A phenylalanine sat on a loop just past a pair of glycines, offering a flat, oily ring to a binder. Elsewhere on the same site lay a helix bearing threonines and an arginine, and stretches of backbone available for hydrogen bonds. This was our target, a beta-lactamase hydrolase-like protein phosphatase-like domain-containing protein from Pseudomonadota, of which the sequence here may be a single domain.

The target: MEIRRVDAHFAVAPQLQAGDMTRLADEGFTTIICNRPDGEEPGQPPVADIAEAATAAGLAFYFIPVSGGEFPDNAVSAFREVRQKASGPVLAFCRTGTRSITLETLANPDDRSVEDRLSRAAGAGYDLQGLAESLAG

The starting binder, a nanobody of 119 residues: EVQLVESGGGLVQPGGSLRLSCAASGFIFDLYGMSWVRQAPGKGLEWVATIGTLRDDTDYVDSVKGRFTISRDNAKKSLYLQMNSLRAEDTAVYYCARGYDDGTYFDYRGQGTLVTVSS

Predicted complex (target, then binder):
């Protein structure tokens, strides 16, 4: 399990396993967001199993899937709402974390500048410079 | 419409260097893993290198390890292949190819750029 922290309140990760949930709760996370649809790869854990394990560990769990390079307005808005209402640190995941950090950057729950959001993504290991123009508009 | 346009090929002597470029448009470049593939005269396609969306997520076919470097500039929506210590067997048409976050399978490639390594 490789957690890529963006700040004290938000992190992203590659694909999580049901067995990771107890450790994530122990590390202080309160909320898990899955951004990966089921069935993308052989052996991919079903989201239902991860959600069950998260709930058993006392974590809130949200399923906001995105794919195909598409980020619908309702997914971005749902992600923003979860981030703003969370009682503690949030961990979002997909296959590599890239969709999750992109949703965070688009949703902008902390109302940060484009430059700040891109810098924070880069600090977590994700280069989103190609979004700079669309974020500015 | 997805577009990938390769450039930078040419004639070079053995031991020389070239840098290939690929300009991408029509999609959010940052979200895609990108690859170089090549086709030598009379041969099939060979995968050369892949760069993912995470920092330092690169992989190479064994025959080019240590000589070729794949890189990307997401702000410029560009993919690069730095080719050093070129050999006659590197002669091929080089293609830029797009993959998605879900693996090595690619769905688009460009027109290619010819690299000829000859004395």
């Amino acid at each position: 399990m490789e957690i890529r922290r963006v700040d004290a309140h938000f992190a992203v990760a590659p694909q999580l396993q049901a067995g990771d949930m107890t450790r994530l709760a122990d590390e202080g996370f309160t909320t898990i967001i899955c951004n990966r649809p089921d069935g993308e790869e052989p052996g991919q854990p079903p989201v239902a199993d991860i959600a069950e394990a998260a709930t058993a560990a006392g974590l809130a769990f949200y399923f906001i899937p995105v794919s195909g390079g598409e980020f619908p307005d309702n997914a971005v808005s749902a992600f923003r709402e979860v981030r703003q209402k969370a009682s503690g640190p949030v961990l979002a995941f997909c296959r590599t974390g890239t969709r999750s950090i992109t949703l965070e950057t688009l949703a902008n729950p902390d109302d940060r500048s484009v430059e700040d959001r891109l810098s924070r993504a880069a600090g977590a290991g994700y280069d989103l410079q190609g979004l700079a123009e669309s974020l500015a508009g | 419409e997805v577009q990938l346009v390769e450039s930078g090929g040419g004639l070079v002597q053995p031991g020389g260097s070239l840098r290939l470029s690929c300009a991408a448009s029509g999609f959010i470049f940052d979200l895609y893993g990108m690859s170089w593939v090549r086709q030598a005269p009379g041969k099939g396609l060979e995968w050369v290198a892949t760069i993912g969306t995470l920092r330092d997520d690169t992989d190479y076919v064994d025959s080019v390890k240590g000589r070729f470097t794949i890189s990307r500039d997401n702000a410029k929506k560009s993919l690069y292949l730095q080719m050093n210590s070129l050999r006659a067997e590197d002669t091929a048409v080089y293609y830029c190819a797009r993959g998605y976050d879900d693996g090595t399978y690619f769905d688009y490639r460009g027109q290619g750029t010819l690299v000829t390594v000859s004395s």

None of these binders was made or tested, and both the structures and the outcomes were computed. Residues were numbered sequentially along each chain, without an antibody scheme.

Let's get our bearings in the starting model. The binder's CDR1 lay against that phenylalanine, target F71, and against the target segment from L128 to L131. CDR2 met target T98, R4 and the stretch from A122 to Y126, while framework residue N74 leaned on target D127. CDR3 supplied a salt bridge to target R99. Each round made one or two mutations in the running best and compared the variant with it.

## Round 1: R55->L

R55->L against the target: unfavorable, by prediction. In CDR2, R55 had hydrogen-bonded to the backbone of target A122, and its own backbone had paired with that of target G125. Leucine removed a positive charge near target R4, which might sound helpful, but its side chain cannot donate a hydrogen bond. The variant had no reliable pose, so we can only infer that arginine's bonding outweighed the repulsion. The starting design stayed.

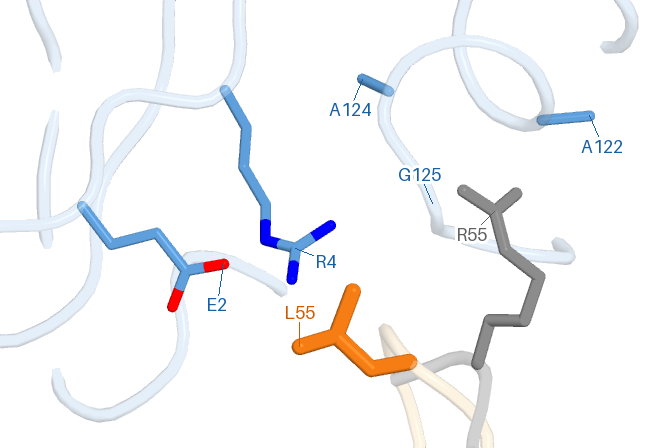
R55->L laid onto the earlier pose, with the old side chain in gray, the new one in orange, and target residues including R4, A122 and G125 in blue. Throughout, dashed lines are the polar contacts of just the one model drawn; the text counts only contacts that most of the models share.

## Round 2: D30->R and G103->Y

Honestly, the mutant with D30->R and G103->Y looked like a step backward in the prediction. D30, in CDR1, had hydrogen-bonded to the backbone of target G130 and L131, while G103, in CDR3, had only grazed target R95. A short carboxylate often suits the backbone at the start of a helix, and a long, positive arginine may not have. But the variant could not be placed with confidence, and either mutation could have been responsible. Neither was kept.

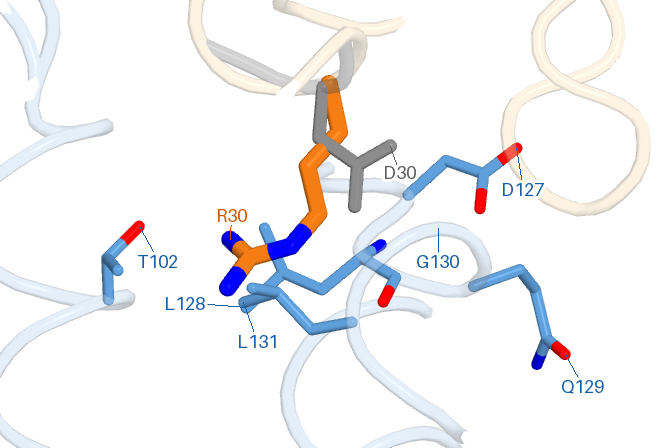
D30->R laid onto the earlier pose, beside target L128, G130 and L131.

## Round 3: R55->S and D101->K

The binder bearing R55->S and D101->K was predicted to underperform the running best. D101 had made the CDR3 salt bridge to target R99, and lysine reversed its charge. Serine, meanwhile, was probably too short to reach target A122 as R55 had. Both were plausible costs, though no dependable pose emerged to confirm them, and the pair was dropped.

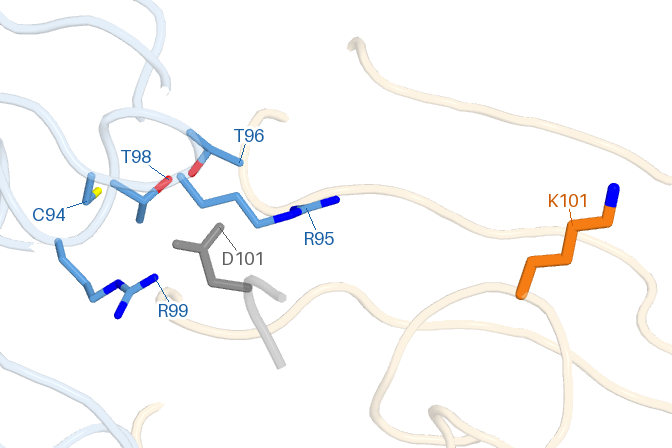
D101->K laid onto the earlier pose, near target R95, T96 and R99.

## Round 4: Y32->T and Y100->W

For binding to the target, the pairing of Y32->T and Y100->W was computed to be detrimental. Y32, in CDR1, had merely brushed target G68 and G69, and Y100, in CDR3, had brushed target S67 and G68. Such light contacts did not explain the loss, and the variant's placement was uncertain. Both tyrosines stayed.

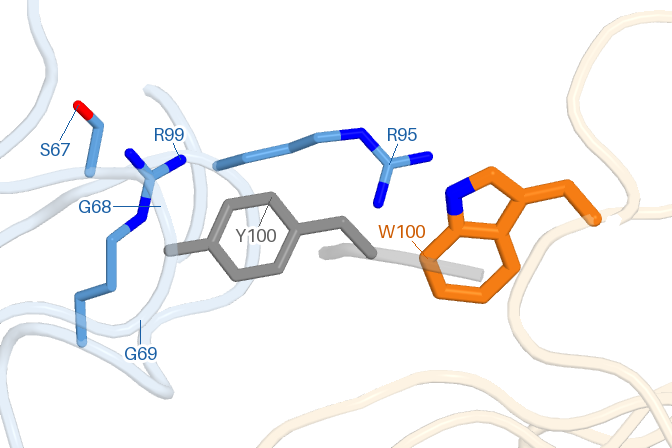
Y100->W laid onto the earlier pose, near target S67, G68 and R95.

## Round 5: D30->S and Y32->K

For the binder carrying D30->S and Y32->K, the predicted association with the target was on par with the running best. S30 gave up the aspartate's hydrogen bonds to target G130 and L131 and only skimmed that segment. K32, however, made a hydrogen bond to the backbone of target G68, where tyrosine had hardly touched. Perhaps a gain offset a loss within CDR1. With no clear advantage, the starting design remained the running best.

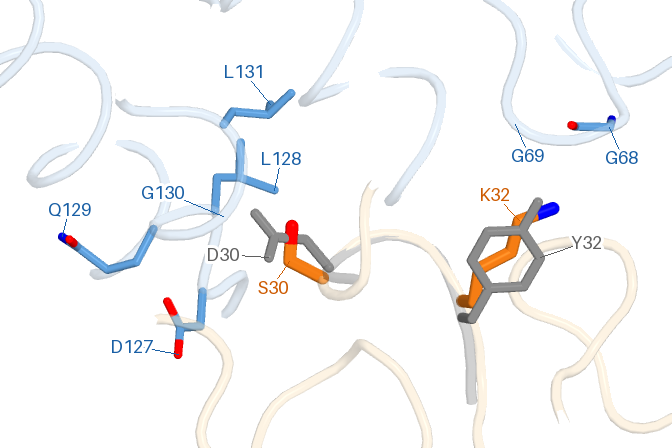
D30->S and Y32->K, with target G68, G69 and the segment from D127 to L131.

## Round 6: L31->R and Y100->S

Under L31->R and Y100->S, modelled binding to the target was worse. L31, in CDR1, had rested against target F71 and T102, a largely nonpolar spot where burying a charge would be costly. Y100 had little direct contact to lose. That made arginine the natural suspect, but the mutations came together and gave no trustworthy pose. Both were set aside.

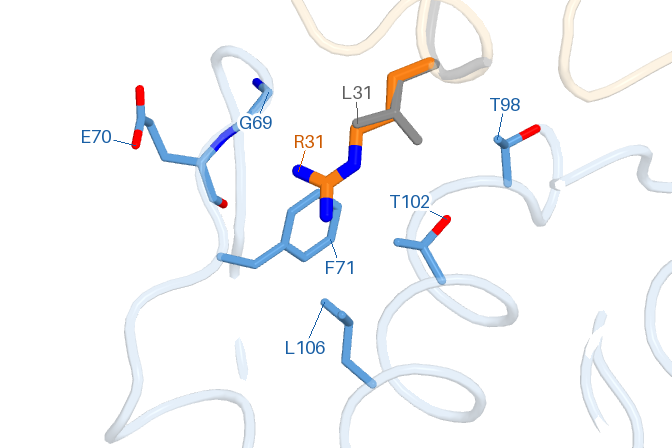
L31->R laid onto the earlier pose, among target F71, T98 and T102.

## Round 7: L31->W and L54->F

L31->W with L54->F against the target: unfavorable, as computed. Both mutations traded leucine for an aromatic side chain, one facing target F71 and T102, the other, in CDR2, facing target R4 and Y126. The chemistry stayed hydrophobic, so excess bulk was a reasonable guess, although without a settled pose we could not say where. Neither was carried forward.

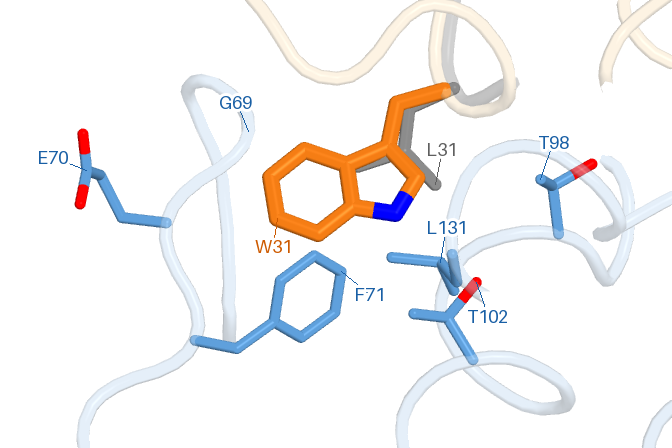
L31->W laid onto the earlier pose, near target F71, T102 and L131.

## Round 8: L54->V and T104->I

Honestly, the mutant with L54->V and T104->I looked like an improvement in the model. The smaller V54 still lay against target R4 and Y126. In CDR3, I104 just reached target R95, where threonine had made no steady contact. Nearby, binder D101 gained packing against target S67 and hydrogen bonds to the backbone of target G68 and G69. The loops may have seated better, though neither mutation could claim the credit alone. Both entered the running best.

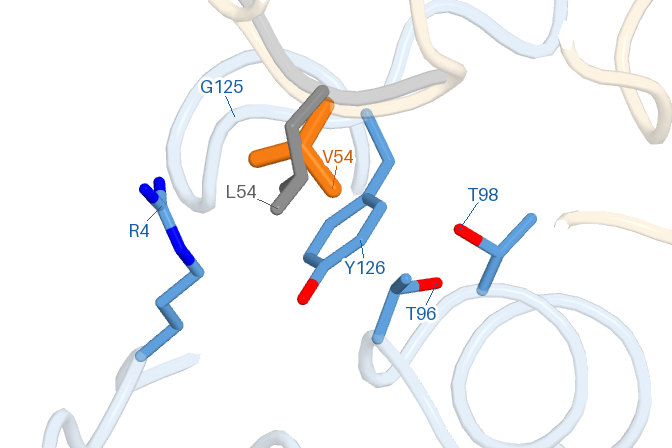
L54->V, with target R4, T98 and Y126.

## Round 9: R55->A

The binder bearing R55->A underperformed the running best in the prediction, and its pose was unresolved. R55 had been lying against target G125 as well as bonding to it and to target A122. Alanine could in principle keep the backbone-to-backbone bond, so the loss pointed to the side chain. As with leucine, removing the charge beside target R4 apparently did not repay the loss of arginine's reach and hydrogen bonding. R55 stayed.

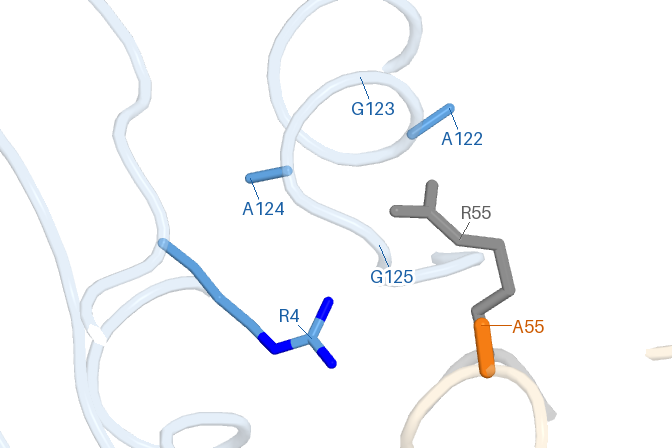
R55->A, with target R4, A122 and G125.

## Round 10: Y32->H and D101->W

For binding to the target, combining Y32->H and D101->W was predicted to be detrimental. By now Y32 was hydrogen-bonding to the backbone of target G68. D101, though close to the like charge of target E40, bonded to the glycine loop and paired with target R99. Tryptophan could not supply that salt bridge, and the shorter histidine may have missed tyrosine's bond. No convincing pose was found, and the pair was discarded.

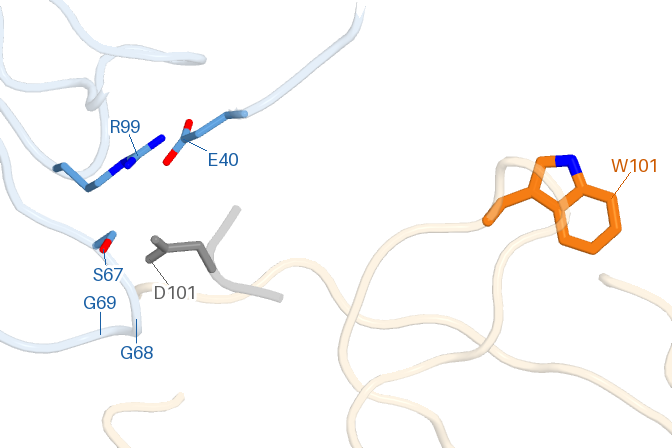
D101->W laid onto the earlier pose, near target E40, G68 and R99.

## Round 11: D30->G and R55->G

For the binder carrying D30->G and R55->G, the computed association was strongly disfavored relative to the running best. D30 had been gripping the target backbone from Q129 to L131, and R55 the target backbone at A122 and G125. Glycine removed both side chains and probably loosened both loops. The model could not settle on a placement, and neither mutation was kept.

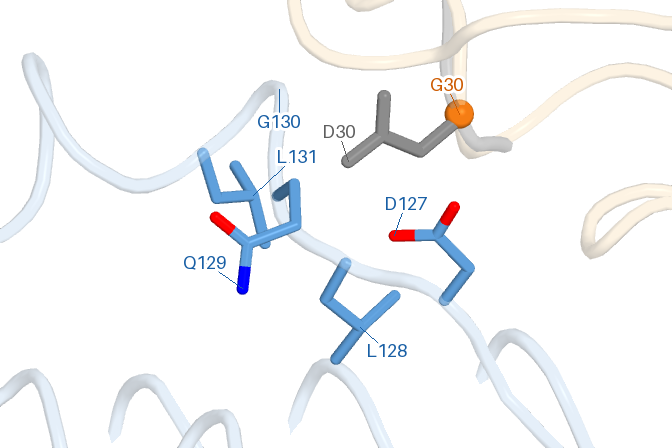
D30->G laid onto the earlier pose, beside the target segment from D127 to L131.

## Round 12: L31->Y

Under L31->Y, predicted binding to the target was far worse. You might have expected tyrosine to stack on target F71, yet the variant had no credible pose. Leucine had fitted against target F71 and T102, and the likely reading was that this space could not take a rigid ring with a polar tip. That agreed with the arginine and tryptophan variants, and here the mutation stood alone. It was dropped.

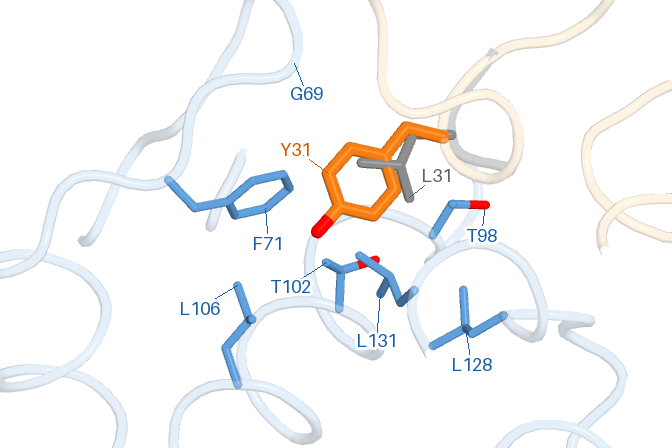
L31->Y laid onto the earlier pose, among target F71, T98, T102 and L106.

## Round 13: D30->L and T53->N

D30->L with T53->N against the target: strongly unfavorable, by prediction. Leucine resembles aspartate in shape, but its side chain could not accept hydrogen bonds from the target backbone around G130. T53, in CDR2, had both hydrogen-bonded to and nestled against target T98, a double role that asparagine may have filled poorly. The new pose was too doubtful to apportion blame, and the running best stood.

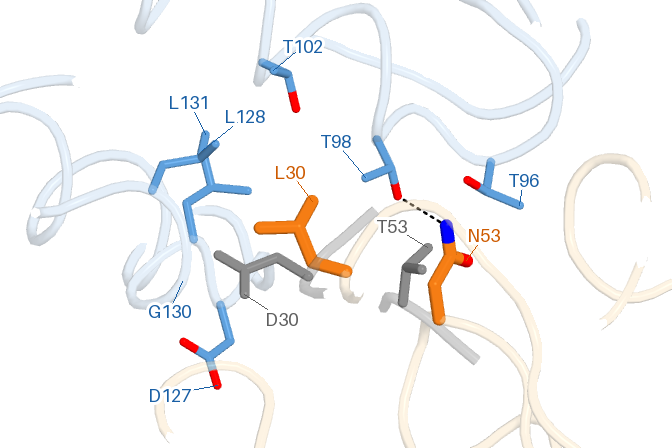
D30->L and T53->N, with target T98, L128, G130 and L131.

## Round 14: D101->Y and D102->T

Honestly, the mutant with D101->Y and D102->T looked like a long step backward in the model. Both CDR3 aspartates had formed salt bridges with target R99, and D102 had also hydrogen-bonded with target R95 and T96. Taking both negative charges away from this basic patch probably explained the loss, though the variant could not be positioned reliably. Both aspartates stayed.

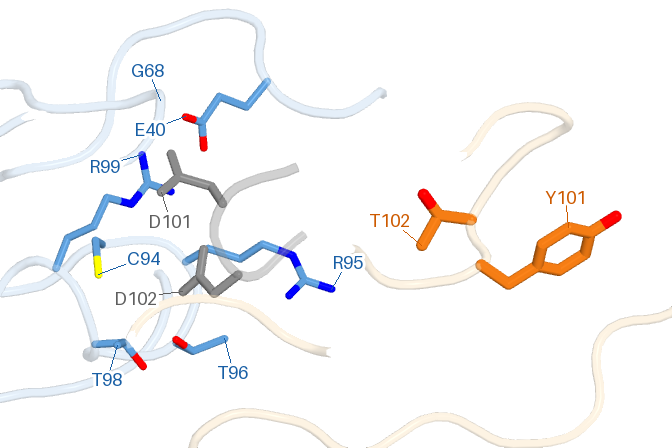
D101->Y and D102->T laid onto the earlier pose, near target R95, T96 and R99.

## Round 15: L31->V

The binder bearing L31->V was predicted to outperform the running best by a wide margin. Valine kept leucine's contacts with target F71 and T102 and added target T98. Its neighbors gained too: binder I28 now met target F71, and binder Y32 settled against target G69. How could a smaller residue touch more? Presumably the shorter side chain let CDR1 sit closer, which would also fit the poor showing of the larger replacements. V31 joined the running best.

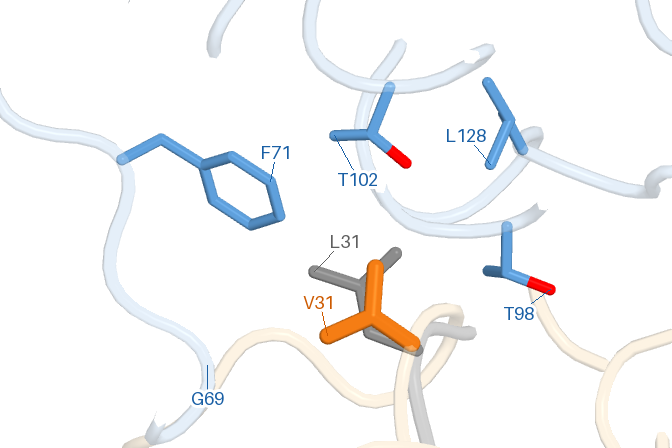
L31->V, with target F71, T98 and T102.

## Round 16: Y100->D and D101->E

For binding to the target, the pairing of Y100->D and D101->E was computed to be beneficial. In the model of the current running best, Y100 only grazed target G68, and D101, no longer holding its earlier contacts, only grazed target E40. After the change, D100 formed a salt bridge with target R95, as did binder D102. E101 lay along target T96 and R99, hydrogen-bonding to the threonine and to the arginine's backbone while pairing with its charge. Extra negative charge and longer reach plausibly both suited this patch, but their shares were not separated. Both were carried forward.

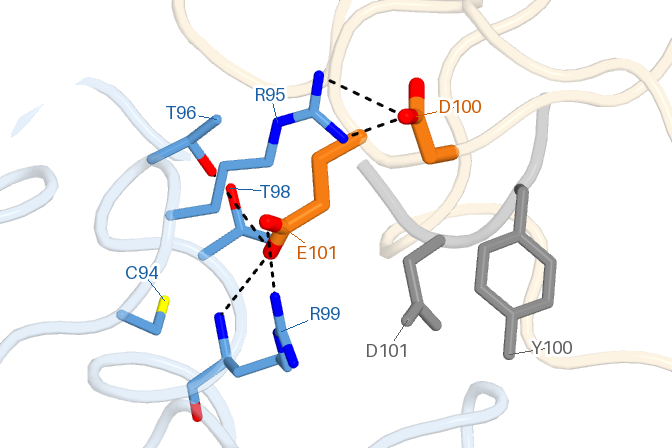
Y100->D and D101->E, with the old binder laid onto the new pose, near target R95, T96 and R99.

## Round 17: I28->T

For the binder carrying I28->T, the predicted association was disfavored relative to the running best. I28, in CDR1, had pressed against target F71 and L131, whereas threonine hydrogen-bonded to the backbone of target G69. Binder E101 also shifted, gaining contact with target R95 and losing its bond to the backbone of target R99. The new polar contact apparently did not repay the lost hydrophobic packing, and I28 stayed.

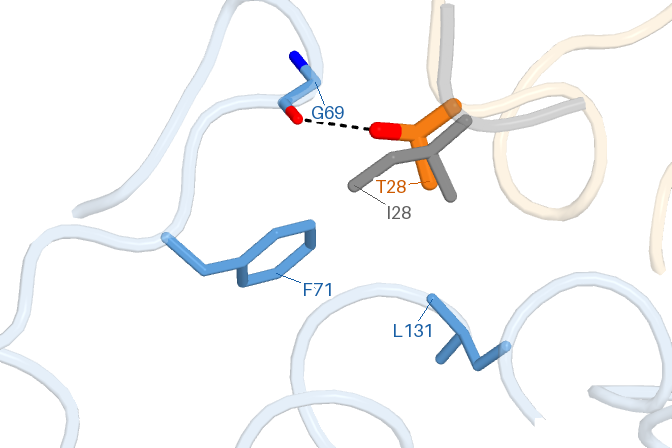
I28->T, with target G69, F71 and L131.

## The overall best

The best design came from round 16 and carried L31->V, L54->V, Y100->D, D101->E and T104->I. Its predicted binding was far better than that of the start, and its interface was modelled with confidence.

Its sequence: EVQLVESGGGLVQPGGSLRLSCAASGFIFDVYGMSWVRQAPGKGLEWVATIGTVRDDTDYVDSVKGRFTISRDNAKKSLYLQMNSLRAEDTAVYYCARGDEDGIYFDYRGQGTLVTVSS

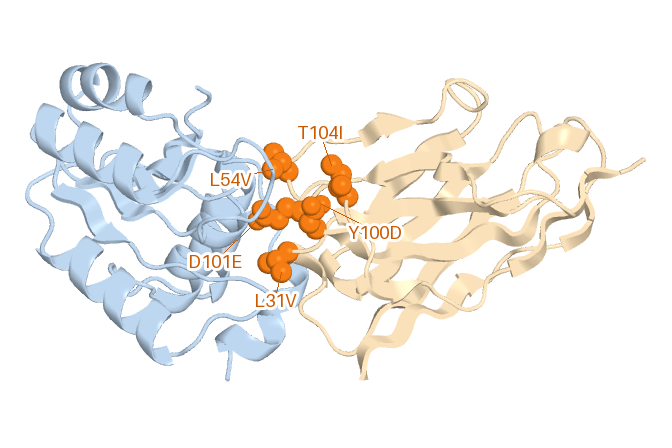
The whole final complex, with the target in pale blue, the binder in pale orange, and the side chains that differ from the start as orange spheres.

So what did this target want? In CDR1, the predictions favored hydrophobic side chains of modest size: isoleucine at 28 against target F71 and L131, and above all a compact valine at 31 against target F71, T98 and T102. In CDR2, valine at 54 lay against target Y126, though its benefit was never separated from that of I104.

They also favored hydrogen-bonding partners around that core. Binder D30 held the target backbone at G130 and L131, Y32 held it at G68, and R55 held it at A122 and G125, despite the nearby target R4. Binder T53 paired with target T98, and framework N74, never varied, with target D127. The case for arginine at 55 was the firmest, since it rested on single mutations, whereas serine at 30 with lysine at 32 was tolerated. In CDR3, the predictions favored acids at 100 to 102, facing target R95 and R99.

What they argued against was bulk at binder position 31, a polar threonine at 28, and trading away the arginine at 55. On the evidence of paired mutations, they also discouraged removing or reversing the negative charges of CDR3.